User: How does a small protein grip an exposed strand edge, where backbone groups need hydrogen-bond partners and the neighbouring hydrophobic side chains need cover? My target is a DUF2190 family protein from a Verrucomicrobiaceae bacterium, and my design is an 88-residue minibinder.

Target: MVTKEGLTDLLATEAAEGILVDAAGVAIASASALPFGAVIRSDDPDGLSTVALPGYDGILELKCHSAAGTINKGTLLVSHGNGTVKADSGTGVRVVVGRAMEAGANNMLLKAILFSIPIIYTS

Starting binder: SLRNIVRIEARGEVYEITPEEFRESREEFREFLRELVREAGGSDRLFDVLFENIAQLFSLPEEYEFEMDIKIEGNKSNGILRFRRRRN

Predicted starting complex, target first:
């Protein structure tokens, strides 16, 4: 039987590799949120997480949203939900976090770079 | 174990700051970081991103342990955070 406390423990999981997170390691919820960084390694036995900060020197993997569709290599990436990314739509309130370094598809761990200075569109 | 520290490398020098130092000297650190970024060739926008990230990290509850390492070169930073939340 799962108690309320036990269910809370099951729901309080560390963000997986490729997920955009806030400072507490919680997946960011919206396209307008400025991510603290992206998880590049998660070690559940030790509880140690490694997060790449904006401008991380290297190619990392970002999780594509389940409905991201086709992402062309070189496309700008925005946060879409639950720490996942999609191709920048070019409209609306959003934060461009980086650029795709390969073609991407739904649910893919996509090779990308993170910008040191995200591009913020307020309208 | 993690030391609860932020290390910033710029222009060949390494600077360290702890939660206690940040709490005691937040505005002094803000101006120090602004000048450090500017002297390294970075923009005010890079400074804003870095300071906000550091301030958020130092706002975490006591059960978090962390080490953050940032290297600033021009208008670019290279940074990584290692952190864990203590369990039982």
């Amino acid at each position: 039987m799962v108690t309320k406390e036990g269910l809370t423990d099951l729901l309080a999981t560390e963000a997986a590799e490729g997920i955009l997170v806030d400072a507490a390691g919680v997946a960011i919820a919206s396209a307008s949120a400025l991510p603290f960084g992206a998880v590049i390694r998660s070690d559940d036995p030790d509880g140690l997480s490694t997060v790449a900060l904006p401008g991380y020197d290297g190619i990392l993997e970002l999780k594509c949203h389940s409905a991201a569709g086709t992402i062309n290599k070189g496309t700008l990436l925005v946060s879409h939900g639950n720490g996942t990314v999609k191709a920048d739509s070019g409209t609306g309130v959003r934060v461009v976090v980086g650029r795709a370094m390969e073609a991407g598809a739904n649910n893919m761990l996509l090779k990308a770079i993170l910008f040191s200075i995200p591009i913020i569109y307020t309208s | 174990s993690l030391r609860n520290i932020v290390r910033i490398e710029a222009r060949g020098e390494v600077y360290e700051i702890t939660p206690e130092e940040f709490r005691e000297s937040r505005e002094e650190f803000r101006e120090f970081l602004r000048e450090l970024v500017r002297e390294a060739g970075g923009s005010d926008r890079l400074f804003d991103v870095l300071f906000e990230n550091i301030a958020q990290l130092f706002s975490l509850p006591e059960e978090y342990e962390f080490e953050m390492d940032i290297k600033i070169e021009g208008n670019k930073s290279n940074g990584i955070l290692r952190f864990r939340r203590r369990r039982n």

Advisor: The binder lays its fourth strand along that edge, with G79, L81 and F83 pairing backbone to backbone with target L53, V51 and S49, while its third helix rests on target F36 and I117. Every structure and change in binding here is computed, not measured.

User: Binder F83 packs against target A24, G25, S49 and V51. Where does F83M stand relative to the start?

Advisor: Level in predicted binding, so the start remains the incumbent, the design to beat. Methionine keeps the backbone bond and the packing on target A24 and G25, which may be enough to stand in for the ring.

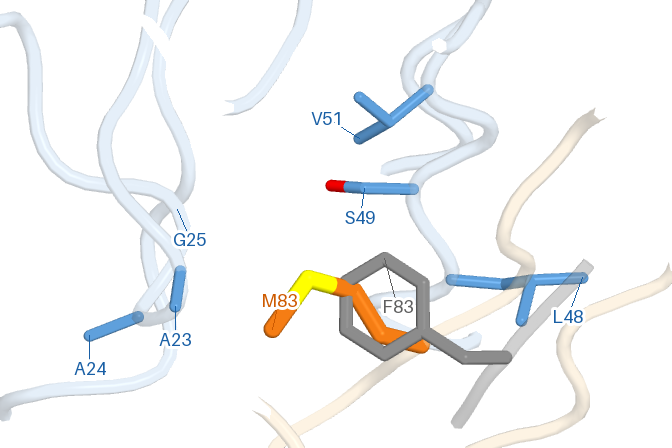
F83M near target A24, G25, S49 and V51, with the old side chain gray, the new one orange and target residues blue. Here and below, any dashes link polar atoms that lie close in one sampled model; the description keeps to bonds found in a majority of the models.

User: Binder S77, in strand 4, hydrogen-bonds to target P54 and S116, while loop residue R87 has no lasting contact. Should I expect S77K/R87V to boost binding?

Advisor: Yes, a boost is predicted, and this becomes the incumbent. K77 keeps both bonds and V87 reaches target L10. Binder I70 and I80 gain target L53 and Y56 respectively, though F83 leaves target A24. Extra hydrophobic contact may help, but neither substitution can claim the gain alone.

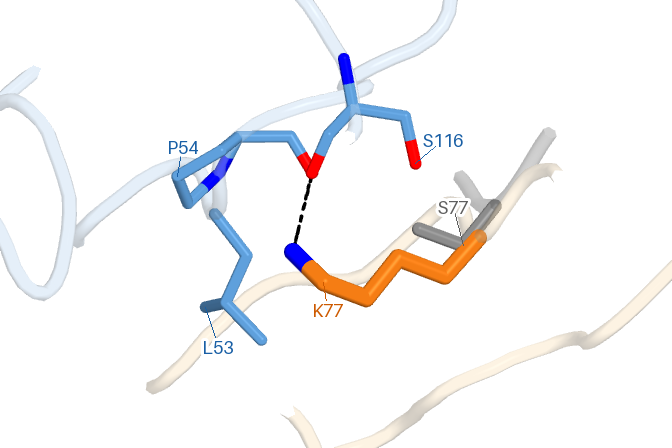
S77K beside target L53, P54 and S116.

User: Binder I80, in strand 4, now leans on target Y56. Is binding worse or better with I80Y?

Advisor: Worse, by prediction. Tyrosine reaches target I40 and T50 as well as Y56, but binder L46 loses target I117. The larger ring may shift the fit elsewhere.

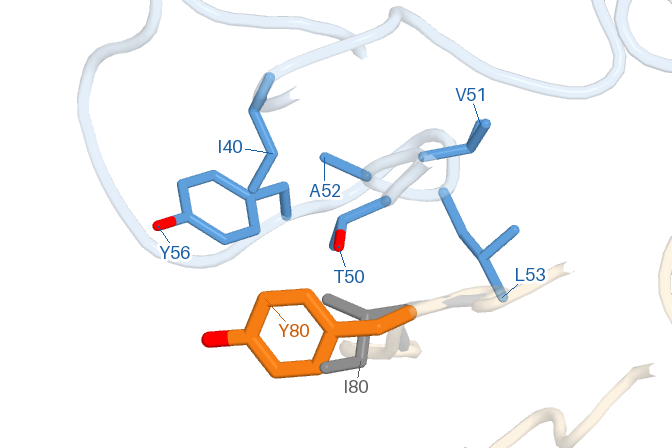
I80Y among target I40, T50 and Y56.

User: In the same strand, binder R84 hydrogen-bonds to the backbone of target D46 and touches G47. Does R84N strengthen the hold?

Advisor: No, predicted binding gets much weaker, and no reliable bound arrangement emerges. Asparagine is probably too short to replace arginine there.

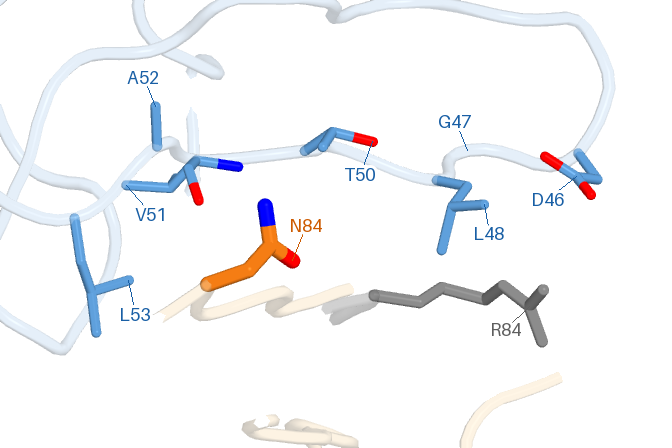
R84N overlaid on the earlier pose, with target D46, G47 and L48.

User: In helix 3, binder R45 rests on target I117 and L57 grazes target A23. I'm thinking about R45L/L57K. Worth it?

Advisor: Probably not; binding is predicted to fall sharply, with the binder's placement uncertain. A lysine charge near hydrophobic surface could be costly, as could losing the arginine.

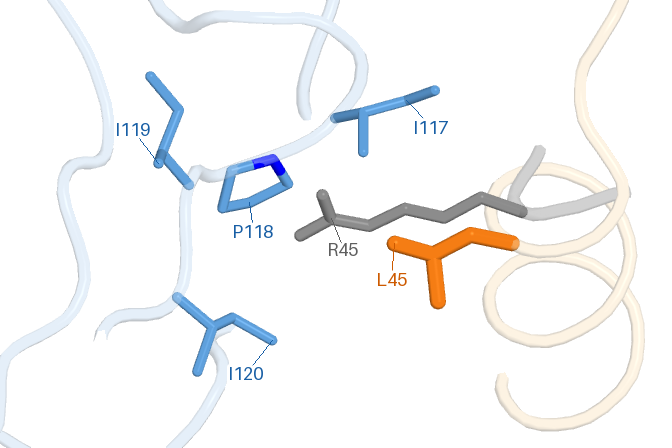
R45L overlaid on the earlier pose, with target I117 and P118.

User: Binder R82, in strand 4, skims target L48, S49 and T50, and V87 touches target L10. Where does R82M/V87K stand against the incumbent?

Advisor: Level in the prediction, so it is not kept. M82 skims the same residues, K87 only brushes target L11, and binder L46 loses target I117. Both positions seem to tolerate these long, flexible side chains.

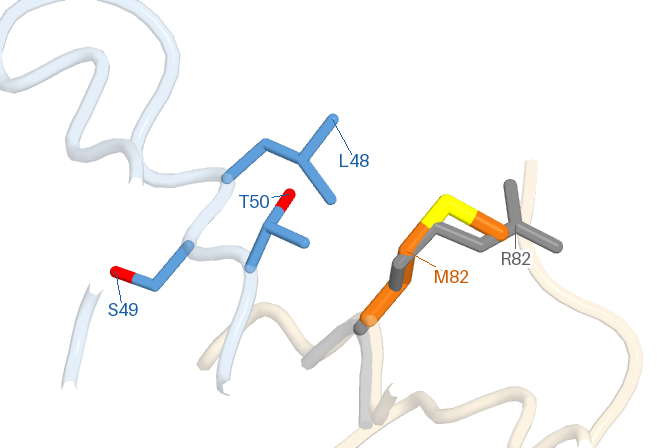
R82M beside target L48, S49 and T50.

User: Binder N53 in helix 3 and M68 in strand 3 both contact target F36, and M68 also meets target L53. Should I expect a boost from N53W/M68F?

Advisor: No, expect a steep decline. No dependable complex is predicted. Two added aromatic side chains may overcrowd target F36, though either could be responsible.

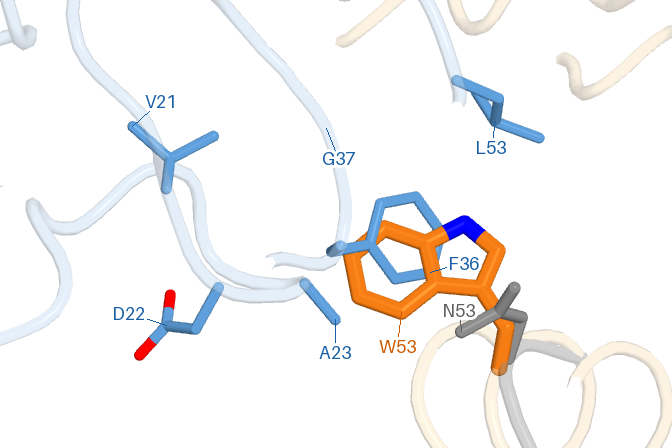
N53W overlaid on the earlier pose, with target A23, F36 and L53.

User: Binder K77 bonds to target P54 and S116, and L81 packs against target F36 and V51. Is binding worse or better with K77P/L81F?

Advisor: Much worse, as modelled. P77 loses both bonds, and binder N78 and L46 lose their packing on target Y56 and I117. F81 keeps its contacts and adds target L53. Proline, lacking a backbone NH, is a plausible culprit, but the ring's bulk may contribute.

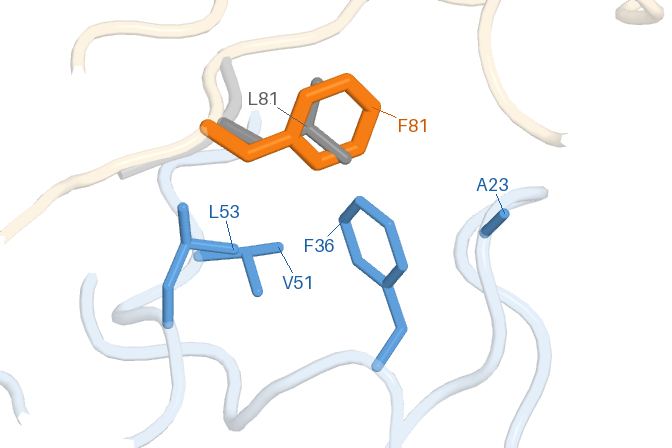
L81F among target F36, V51 and L53.

User: Binder R84 meets target D46 and G47, and V87 meets target L10. Does R84E/V87L strengthen binding?

Advisor: No, computed binding is far weaker, without a trustworthy pose. Glutamate cannot donate arginine's hydrogen bond and may repel target D46. That reading fits R84N, although V87L is not cleared.

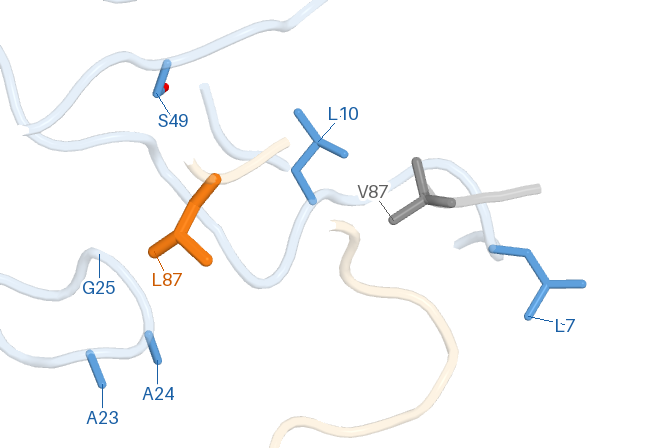
V87L overlaid on the earlier pose, with target L7 and L10.

User: What about L81A, trimming the binder leucine that lies on target F36 and V51? Worth it?

Advisor: Probably not; binding is predicted to fall. Alanine still touches target F36 and keeps the backbone bond to V51, but no longer packs against that valine. It probably leaves the patch underfilled.

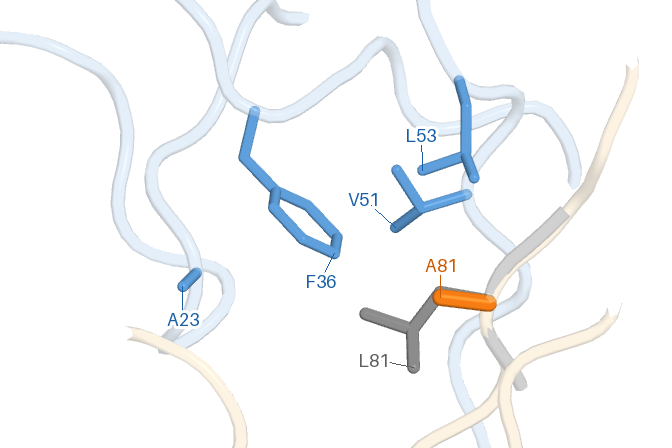
L81A facing target F36 and V51.

User: Binder L2, in the opening loop, touches target L48. Where does L2F stand?

Advisor: Behind the incumbent in predicted binding. Phenylalanine touches the same residue, while binder F83 regains target A24 and L46 loses target I117. These contacts don't clearly explain the decline.

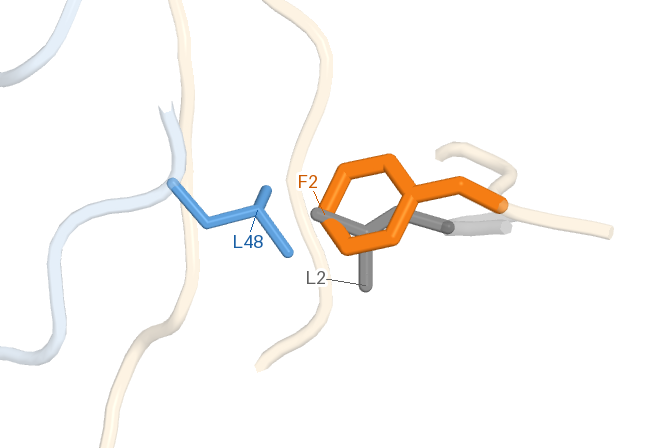
L2F beside target L48.

User: Binder R45 lies against target I117, and loop residue L60 against target A23 and A24. Should I expect R45I/L60Y to boost binding?

Advisor: No, expect a large decline, with no convincing bound position. Both variants that remove R45 fare badly, but each carries a second substitution, and here tyrosine may be too bulky against the two alanines.

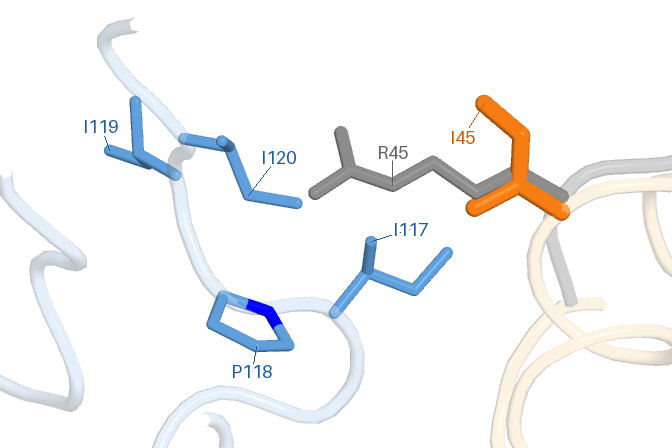
R45I near target I117, P118 and I120.

User: In the incumbent, F83 contacts target G25, S49 and V51. Is binding worse or better with F83M on this background?

Advisor: Better, by prediction, and it joins the incumbent. Methionine keeps the backbone bond to target S49 and packs against T13, A24 and G25, though binder L46 loses target I117. The same substitution is neutral in the starting design, so S77K/R87V may seat the strand where a flexible chain can reach target T13.

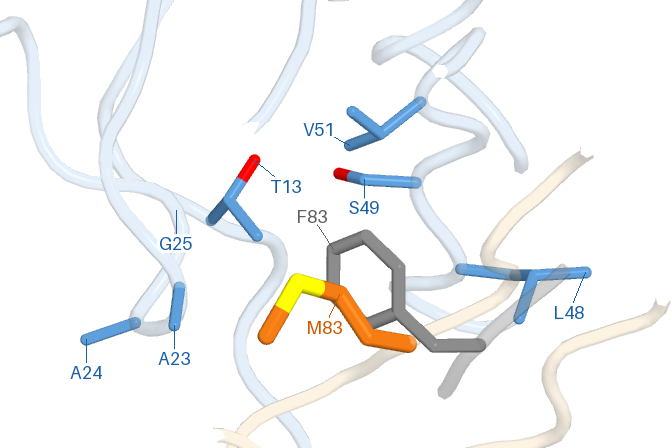
F83M among target T13, A24, G25 and S49.

User: Binder N53 touches target F36, while V87 now packs against target D9 and L11 and shares a backbone bond with D9. Does N53Q/V87R strengthen the hold?

Advisor: No, predicted binding stays roughly where it is, and the incumbent stands. Q53 adds a hydrogen bond to the target F36 backbone and L46 regains target I117, but R87 merely grazes target D9. A gain and a loss may cancel.

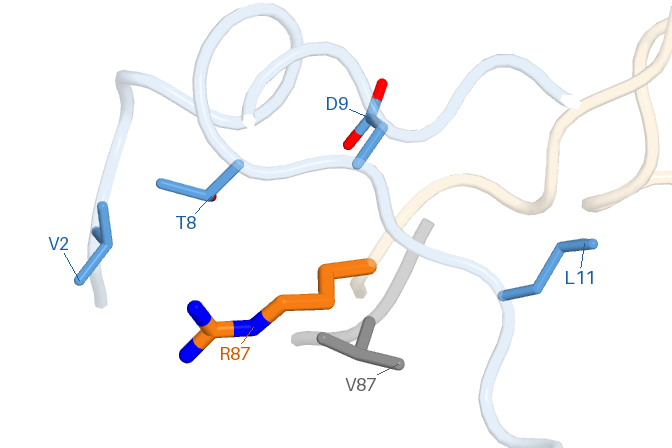
V87R near target D9 and L11.

User: Binder R85, in strand 4, makes a backbone bond with target L11 and a salt bridge with E14. Is R85Y worth it?

Advisor: Probably not; a large fall is predicted, and the binder has no well-defined placement. Tyrosine cannot make the salt bridge, which may help secure this end of the strand.

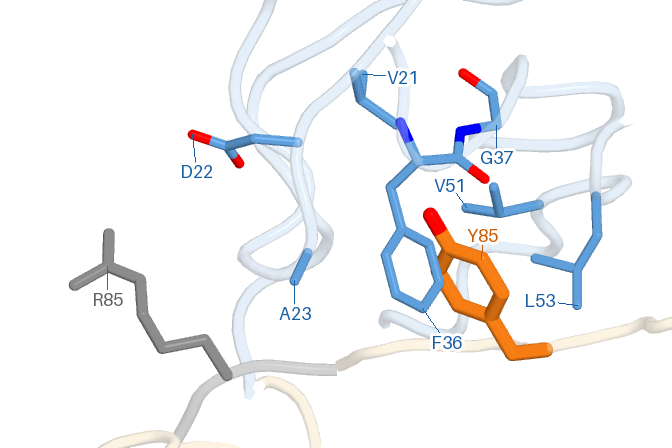
R85Y overlaid on the earlier pose, with target A23, F36 and V51.

User: Binder K77 hydrogen-bonds to the backbone of target P54 and S116. Where does K77Q stand?

Advisor: Behind the incumbent, as computed. Glutamine still bonds with both residues and also packs against target P54, so the contacts offer little explanation. Lysine's charge or reach may matter.

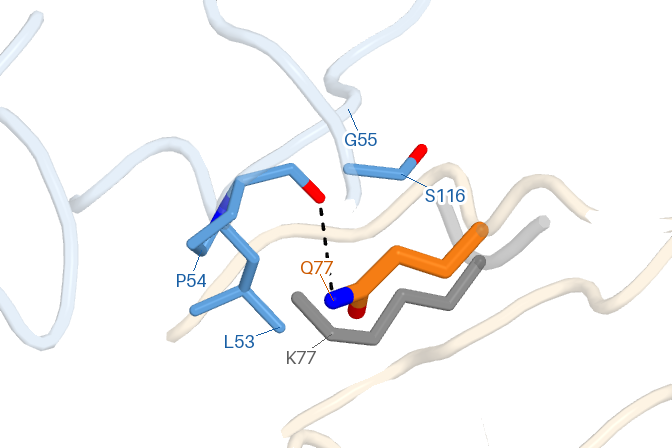
K77Q beside target P54, G55 and S116.

User: Binder N53 and L81 both touch target F36, and L81 also covers target V51. Should I expect N53Q/L81V to boost binding?

Advisor: Yes, a boost is predicted, making this the incumbent. Q53 bonds to the target F36 backbone, and V81 packs against target F36 and L53 while staying paired with V51. Binder L46 regains target I117, though I70 and M83 shed some packing. Glutamine's reach and valine's preference for strands could both help; neither is tested alone.

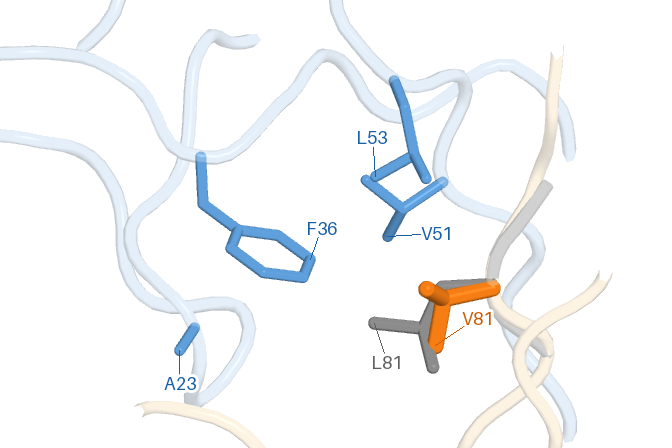
L81V among target F36, V51 and L53.

User: Binder Q53 has that bond to target F36, and its helix neighbour Q56 lightly brushes target A23 and F36. Is binding worse or better with Q53D/Q56F?

Advisor: Far worse in the prediction. D53 touches target F36 without the bond, and F56 settles on target A23. Binder M83 loses target T13, and R85 its backbone bond to target L11. Aspartate's inability to donate a hydrogen bond may hurt, or the new ring may displace the binder.

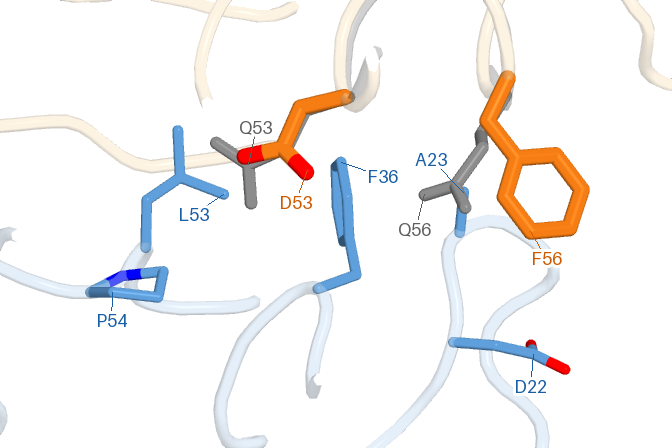
Q53D/Q56F near target A23 and F36.

User: In strand 4, binder N78 packs against target Y56 and D57 and bonds to the D57 backbone, while R82 skims target L48, S49 and T50. Is N78S/R82L worth it?

Advisor: Probably not; binding is predicted to fall. Serine keeps the same partners and leucine adds packing on target T50, so the contacts leave this loss unexplained.

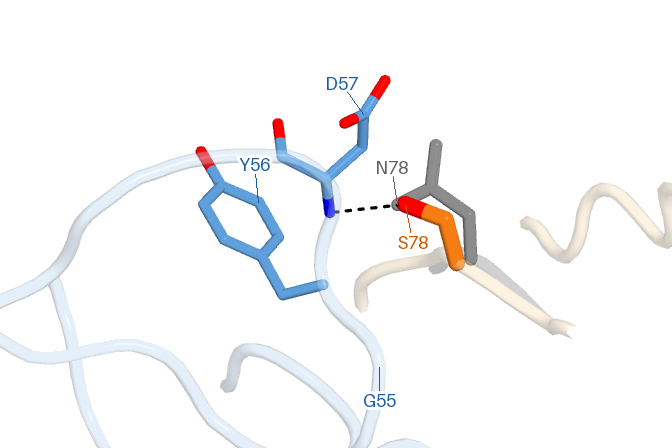
N78S beside target G55, Y56 and D57.

User: Which design comes out best overall?

Advisor: The incumbent carrying N53Q/S77K/L81V/F83M/R87V. It is predicted to bind far better than the start, with a confidently modelled interface.

Final binder: SLRNIVRIEARGEVYEITPEEFRESREEFREFLRELVREAGGSDRLFDVLFEQIAQLFSLPEEYEFEMDIKIEGNKKNGIVRMRRRVN

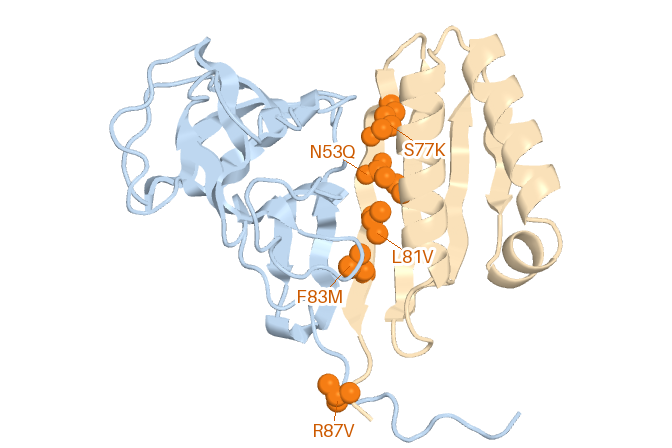
The final complex, with the target pale blue, the binder pale orange and side chains that differ from the start as orange spheres.

User: So what does this target want from a binder?

Advisor: The predictions favor a long run of backbone pairing, with binder positions 79, 81, 83, 85 and 87 bonded to target L53, V51, S49, L11 and D9. Along it they favor moderate hydrophobic side chains: isoleucine at 80, valine at 81 alongside Q53, methionine at 83 once K77 and V87 are present, and valine at the more tolerant 87. Binder L46 and L60 add cover on target I117 and on A23 and A24.

They also favor long polar side chains that reach the target's backbone: glutamine at 53 for F36, lysine at 77 for P54 and arginine at 84 for D46. Binder R85 is worth keeping too, as are R45 and N78 on the weaker evidence of paired substitutions.

They disfavor alanine at binder position 81 and aromatic replacements at 2, 80 and 85. Variants with new rings at 53, 56, 60, 68 or 81, acids at 53 or 84, or proline at 77 also fare badly, though none of those is isolated. Extra contacts alone do not reliably improve predicted binding, and a neutral substitution can deserve another try once its surroundings change.